# Nanobody design against a Caldilineaceae phosphatase family protein

An arginine on a short strand marks this site, with loops on one side and helices bearing both acidic and basic side chains nearby. The target is a low molecular weight phosphatase family protein, possibly one domain of it, from unclassified Caldilineaceae. All structures and binding outcomes here come from a prediction model, and none is measured.

Target: MHSSPAAPPAVLFVCTLNYYRSRFAHLYFNHLAKGTGLRAESRGLVVDRSRMQGMSYYAGQALQVVGVDVTEGDKRDPVQLTELDIRQAGRLIALCRSEHEPVVAARFPAYWDRFEYWDVLDIDARHTNAALGRDCRRQVERLWMDLRRDIGIG

Starting nanobody: QVQLQESGGGLVQAGGSLRLSCTTSGLTSRIKSLSWFRQAPGEEREFVGAIWWTGDFTDYADSVKGRFTISRDNAKNTFYLQMNSLKTEDTAVYYCAASAFINVRGPQWVKYWGQGTQVTVSS

Predicted starting complex, target first:
């Protein structure tokens, strides 16, 4: 018996490692969109599970600041972006154009123009909680407000 | 708000051709795709095809590949469904649609619908 996976996500957030930035965006979006039928997921362009397991402690801290109750399932390992993910997701968002567009173009040349590229510039490790909370939070909130309006929730 | 108006439906013989038009207004930059769906009596709406707002990517249902083509004219705020080699099973009400999503294979991804135009293919 095959159990079906969950329906494809309405939004797929992508960063390099799927350890920190895309995890924050993904879980915060789902918090905002709870009960609406919209769901986000996240992936990494170059996942290295030999060095990165679970989710960044600092992403968890940033999520608690914005009121997200992180579950054990949410702390899953980073997941590598696949062509199937690209073909199925409703929207594709790479969080930083300067960092991510060249990698997407190199790894997925047939699909690079399917991505929206945000300008959440490299959130250096020294700025992670404050910068992530400010820049990424605002972009996720703007996306949700736009989709809420366009999906007919208001 | 986004408004969509179909035109060009009618009666056509099998093997014939027909071009549907969808005039659009109120499209914002948040609209990422324009698409066509169809619905035969007693059936659910079925995806026919879609085009990205940029025009660089198109997707078609297997049942219409090679026979139907989506195109657009941004100067006229209109997009088209060119239907060639029509079959009786293509008989349906055709709807144009606009969505904030690029992968719109199911109607659940679509918020904005036109009123529909009837296409009838006789043998």
């Amino acid at each position: 018996m095959h159990s079906s996976p969950a329906a494809p996500p309405a939004v797929l957030f992508v960063c390099t490692l799927n350890y920190y930035r895309s995890r924050f965006a993904h879980l915060y979006f789902n918090h905002l969109a709870k009960g609406t039928g919209l769901r986000a997921e996240s992936r990494g362009l170059v996942v290295d599970r030999s060095r990165m397991q679970g989710m960044s402690y600092y992403a968890g801290q940033a999520l608690q600041v914005v009121g997200v109750d992180v579950t054990e399932g949410d702390k899953r390992d980073p997941v590598q972006l696949t062509e199937l993910d690209i073909r199925q997701a409703g929207r594709l968002i790479a969080l930083c154009r300067s960092e991510h567009e060249p990698v997407v173009a190199a790894r997925f040349p047939a699909y690079w123009d399917r991505f929206e590229y945000w300008d959440v510039l490299d959130i250096d490790a020294r700025h992670t909680n404050a910068a992530l909370g400010r820049d990424c939070r605002r972009q996720v909130e703007r996306l949700w407000m736009d989709l809420r309006r366009d999906i007919g929730i208001g | 708000q986004v408004q969509l108006q179909e035109s060009g439906g009618g009666l056509v013989q099998a093997g014939g051709s027909l071009r549907l038009s969808c005039t659009t207004s109120g499209l914002t930059s948040r609209i990422k795709s324009l698409s066509w769906f169809r619905q035969a009596p007693g059936e659910e709406r079925e995806f026919v095809g879609a085009i990205w707002w940029t025009g660089d990517f198109t997707d078609y249902a297997d049942s219409v590949k090679g026979r139907f083509t989506i195109s657009r004219d941004n100067a006229k705020n209109t997009f088209y469904l060119q239907m060639n080699s029509l079959k009786t099973e293509d008989t349906a009400v055709y709807y144009c649609a606009a969505s904030a999503f690029i992968n719109v294979r199911g109607p659940q991804w679509v918020k904005y619908w036109g009123q529909g135009t009837q296409v009838t293919v006789s043998s």

Numbering is sequential along each chain, not an antibody scheme. Each candidate is made from, and compared with, the best design so far.

## 1. F57P

F57P leaves predicted binding about the same and is not kept. Proline at this CDR2 position packs against the target's Arg114 as phenylalanine does, so that contact seems not to need an aromatic ring.

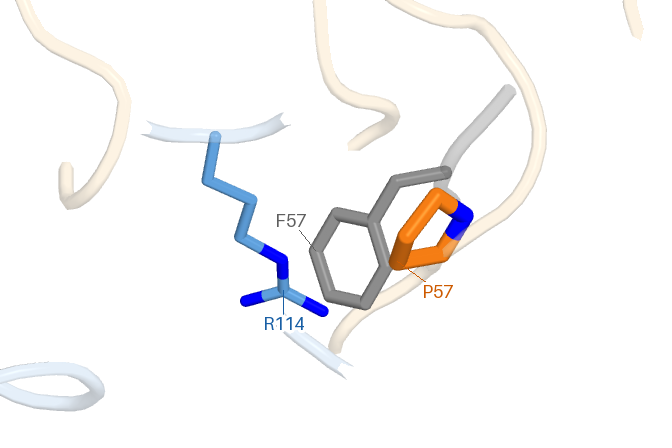
F57P beside Arg114, with the old side chain gray, the new one orange and target residues blue. These views use one predicted model apiece and draw its polar contacts as dashes; some don't hold up in repeat predictions, and the text doesn't count them.

## 2. D56Y

By the score, D56Y is level with the starting design, which stays. The CDR2 aspartate lies near the target's like-charged Asp113, whereas tyrosine only grazes it. Removing that apparent repulsion brings no clear benefit.

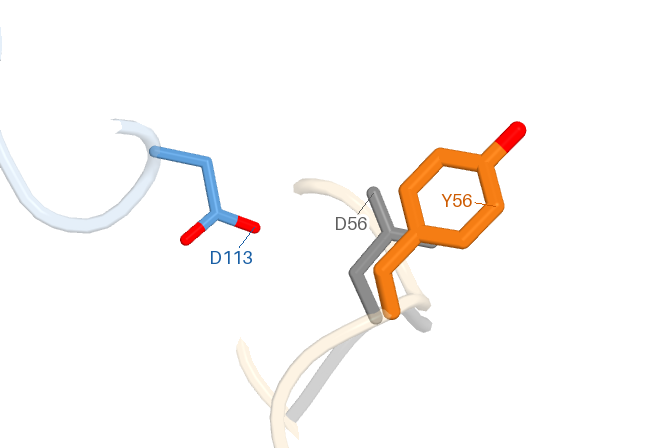
D56Y next to the target's Asp113.

## 3. F101W

The predicted effect of F101W is negative, and the swap is dropped. In CDR3, Phe101 nestles among the target's Ala10, Gly90, Arg91, Leu147 and Ile151. With tryptophan the model cannot place the nanobody reliably, perhaps because the larger ring overfills this mostly nonpolar pocket.

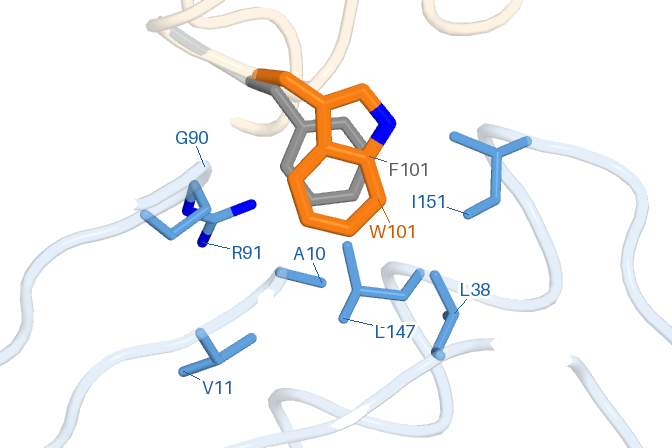
F101W among target residues including Ala10, Gly90, Arg91, Leu147 and Ile151.

## 4. G106N

G106N gives stronger predicted binding and becomes the best design so far. Neither residue at this CDR3 position touches the target consistently, so direct contacts do not explain the gain. Elsewhere, the binder's Trp109 picks up the target's Pro9 and Gly90, while contacts with its Ile151 are lost. Replacing a flexible glycine may reshape the loop.

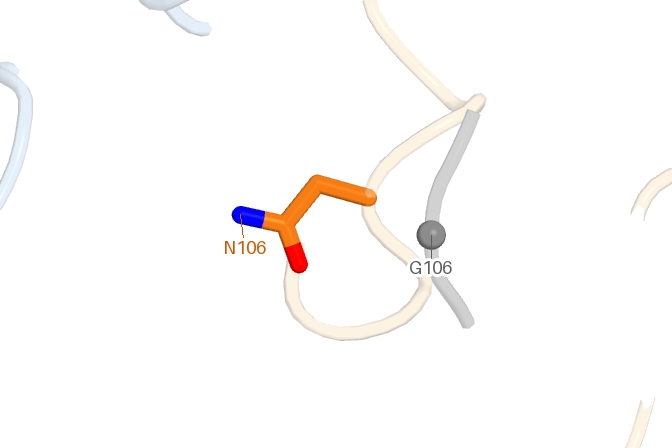
G106N, with the old binder laid onto the new pose and no target residue close enough to draw.

## 5. K32I

K32I is far inferior by the score and is discarded. Lys32 of CDR1 rests against the target's Arg91 despite their shared charge, and isoleucine yields no dependable model of the complex. The lysine's reach or charge may matter more than the repulsion.

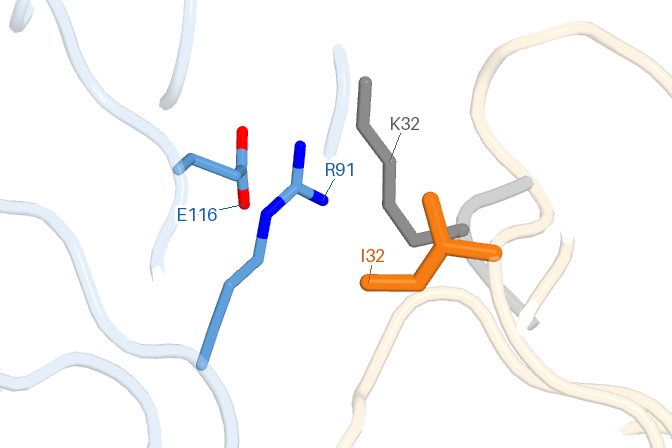
K32I near the target's Arg91 and Glu116.

## 6. R30L

With R30L the predicted effect is neutral, so arginine stays. This CDR1 arginine forms a salt bridge with the target's Asp150 and packs on Asp146 and the like-charged Arg149. Leucine retains only the Asp146 contact. Losing an attraction and a repulsion together may cancel out.

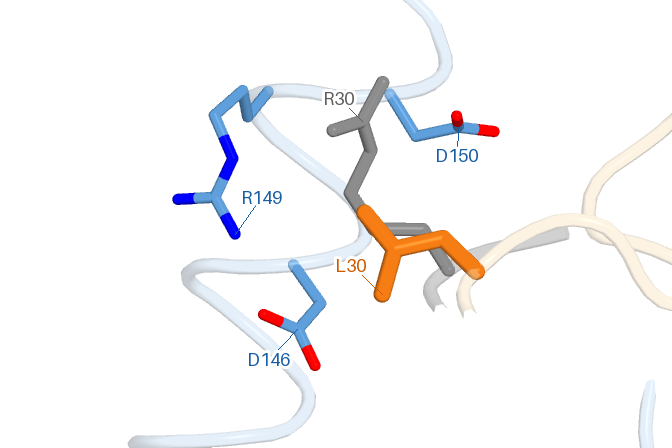
R30L beside the target's Asp146, Arg149 and Asp150.

## 7. F57S

Predicted binding is stronger with F57S, which is carried forward. Phenylalanine lies against the target's Asp113 and Arg114, while serine trades that packing for a hydrogen bond to Asp113. A small hydroxyl plausibly suits this charged surface better than the nonpolar phenylalanine or proline.

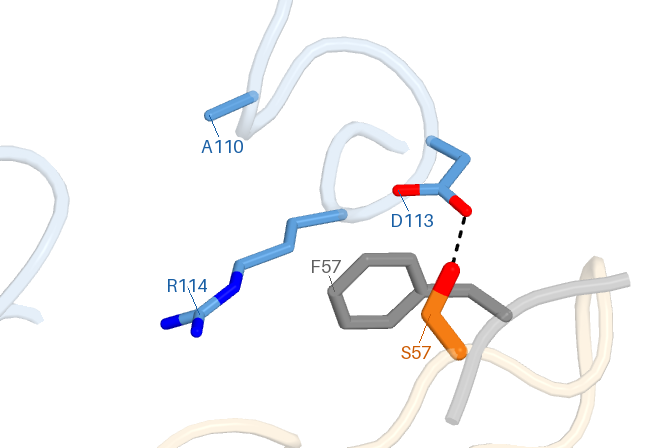
F57S with the target's Ala110, Asp113 and Arg114.

## 8. R30Q, A100R, F101Y and N103T

Together, R30Q, A100R, F101Y and N103T have a strongly negative predicted effect, and none is kept. The swaps alter the partner of the target's Asp150, the residue bonded to its Arg91, the pocket ring, and the asparagine bonded to its backbone from Arg87 to Gly90. No reliable pose emerges, and the blame cannot be assigned to one swap.

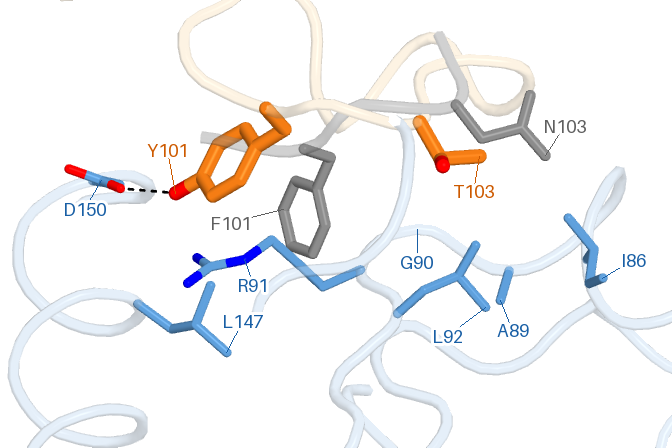
N103T and F101Y among target residues including Ala89, Gly90, Arg91 and Leu147.

## 9. K32R

K32R ties by the score, and lysine remains. Arginine leans on the target's Arg91 just as lysine does. Set against isoleucine, this suggests a preference for a long, positive side chain, possibly because the target's Glu116 is nearby.

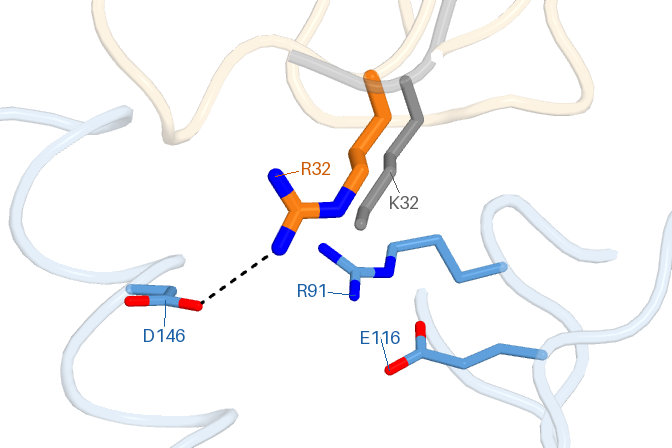
K32R near the target's Arg91, Glu116 and Asp146.

## 10. A100P

A100P is superior by the score and joins the best design so far. Proline preserves alanine's backbone hydrogen bond to the target's Arg91 and its packing on Asp150, and also reaches Leu147. The ring may both add nonpolar contact and stiffen CDR3.

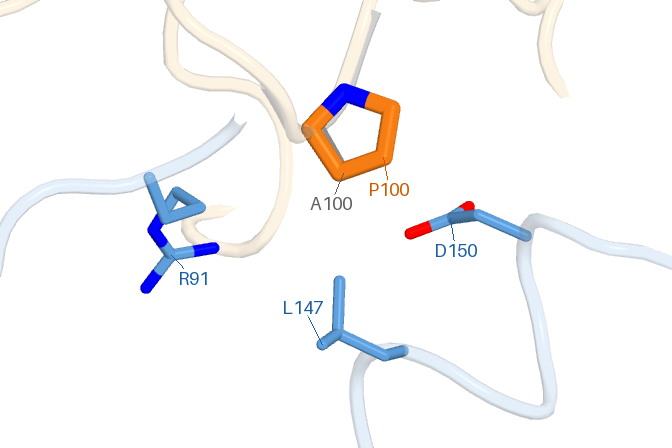
A100P with the target's Arg91, Leu147 and Asp150.

## 11. F101Q

Predicted binding is much weaker with F101Q, so phenylalanine stays. Its ring contacts the target's Ala10, Gly90, Arg91 and Leu147, whereas glutamine leaves the pose uncertain. With tryptophan also faring worse, the pocket seems selective for both size and nonpolar character.

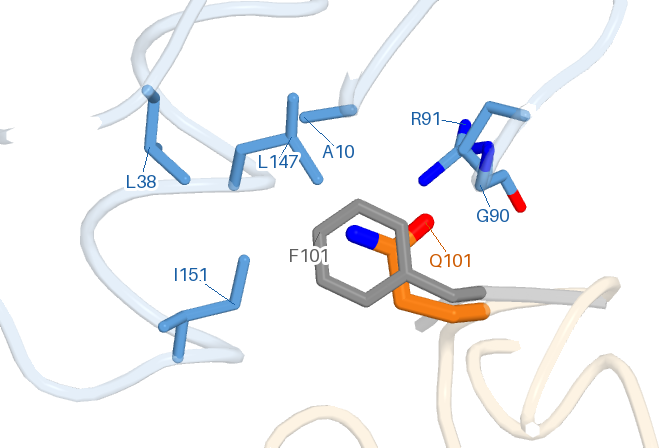
F101Q among target residues including Ala10, Gly90, Arg91 and Leu147.

## 12. I102A

I102A has a large negative predicted effect and is set aside. Alanine keeps the backbone-to-backbone hydrogen bond from CDR3 to the target's Gly90 but loses isoleucine's packing on Leu92 and Arg114. That nonpolar bulk probably matters in addition to the backbone pairing.

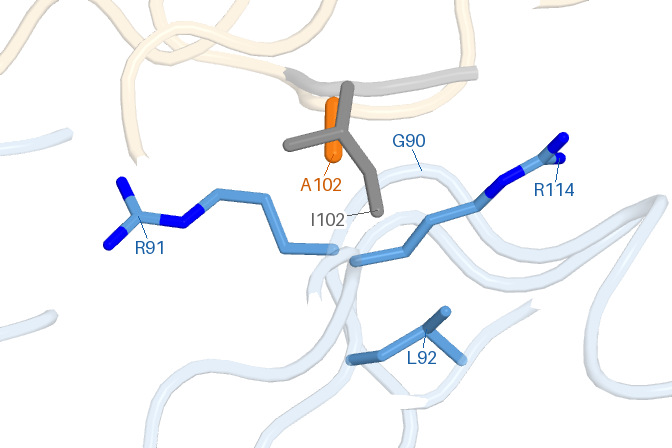
I102A beside the target's Gly90, Arg91, Leu92 and Arg114.

## 13. N103L

By the score, N103L is far inferior, and it is not adopted. The CDR3 asparagine here hydrogen-bonds to the backbone of the target's Ile86 and Ala89. Leucine packs on Gln88, Ala89 and Gly90, but its side chain cannot make those bonds, which likely explains the drop. A new salt bridge from the binder's Lys32 to the target's Glu116 does not compensate.

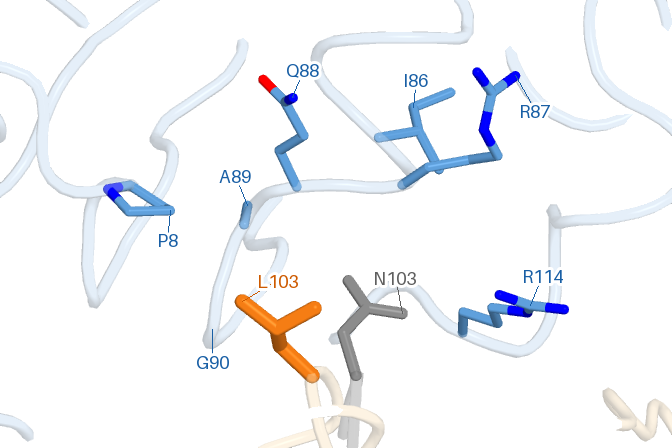
N103L along the target's Ile86 to Gly90, with Pro8 and Arg114.

## 14. K32L, S57K, N103L and Y112R

Combining K32L, S57K, N103L and Y112R makes predicted binding far weaker, and all are dropped. The binder's Leu32 still touches the target's Arg91, but positions 57, 103 and 112 lose their side-chain hydrogen bonds to Asp113, the target backbone and Asp150, respectively. N103L alone already causes a large loss, so the other swaps cannot be judged.

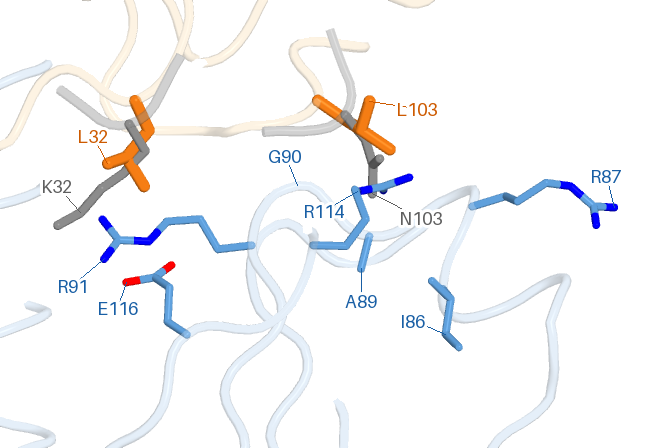
N103L and K32L among target residues including Ala89, Gly90, Arg91 and Glu116.

## 15. T54K, Q108A, W109F and K111I

The joint predicted effect of T54K, Q108A, W109F and K111I is positive, and all are carried forward. In CDR3, Phe109 keeps tryptophan's packing on the target's Pro8, Ala10 and Gly90 and adds Met1, but gives up Pro9 and a hydrogen bond to the Gln88 backbone. The binder's Ile111 settles against the target's Asp150, which lysine only brushes. Position 108 makes glancing contact before and after, and position 54 in CDR2 makes no steady contact. No single swap can be credited.

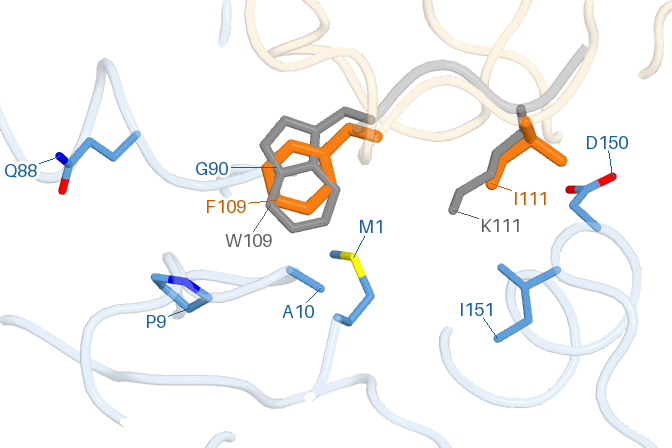
W109F and K111I with target residues including Met1, Ala10, Gly90 and Asp150.

## 16. F109H

F109H gives much weaker predicted binding and is discarded. Phenylalanine covers the target's Met1, Pro8, Ala10 and Gly90, while histidine only skims Pro9, Ala10, Gln88 and Gly90. The binder's Ile102 also loses the target's Leu92. A smaller, more polar ring seems to suit this patch less than phenylalanine or tryptophan.

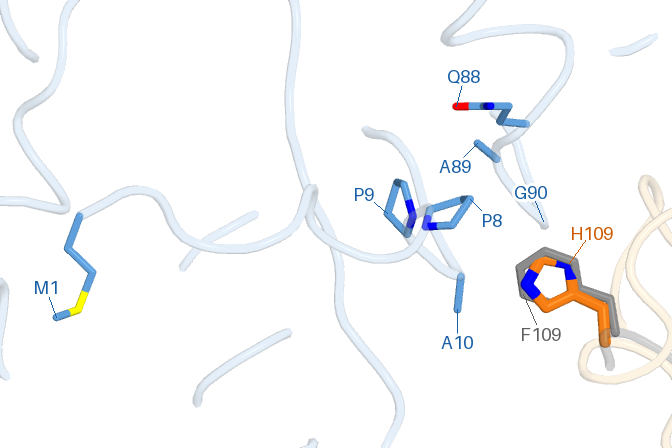
F109H near target residues including Met1, Pro8, Ala10 and Gly90.

## 17. W53T

W53T makes little difference by the score, so tryptophan is retained. Neither side chain at this CDR2 position has a lasting contact with the target, which fits the unchanged outcome.

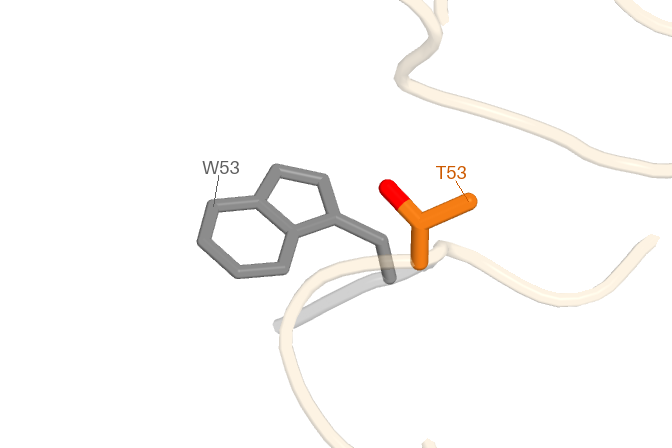
W53T, with no target residue close enough to draw.

## The overall best design

Candidate 15 is the best overall, carrying T54K, F57S, A100P, G106N, Q108A, W109F and K111I. Its predicted binding is far stronger than that of the starting nanobody, and its interface is modelled with confidence.

Final nanobody: QVQLQESGGGLVQAGGSLRLSCTTSGLTSRIKSLSWFRQAPGEEREFVGAIWWKGDSTDYADSVKGRFTISRDNAKNTFYLQMNSLKTEDTAVYYCAASPFINVRNPAFVIYWGQGTQVTVSS

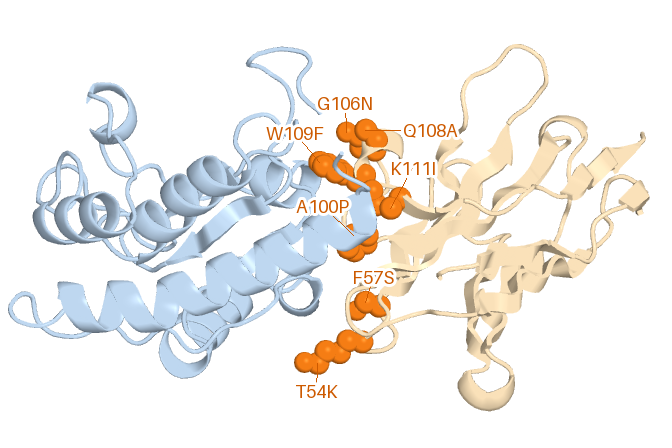
The final complex, with the target pale blue, the binder pale orange and side chains that differ from the start as orange spheres.

## What this target wants from a binder

The predictions favor an interface carried by CDR3 around the target's Gly90 and Arg91. Binder position 100 does well with proline against the target's Leu147, and 101 with phenylalanine in the adjoining pocket. Position 102 wants nonpolar bulk such as isoleucine against Leu92 and Arg114, 103 an asparagine to bond with the target backbone, and 109 a large hydrophobic ring over Pro8 and Ala10.

Around that core, the predictions favor lysine or arginine at binder position 32, serine at 57 facing the target's Asp113, and asparagine over glycine at 106. Positions 30, 53 and 56 tolerate the single swaps tried. The changes to avoid are isoleucine at 32, tryptophan or glutamine at 101, alanine at 102, leucine at 103 and histidine at 109.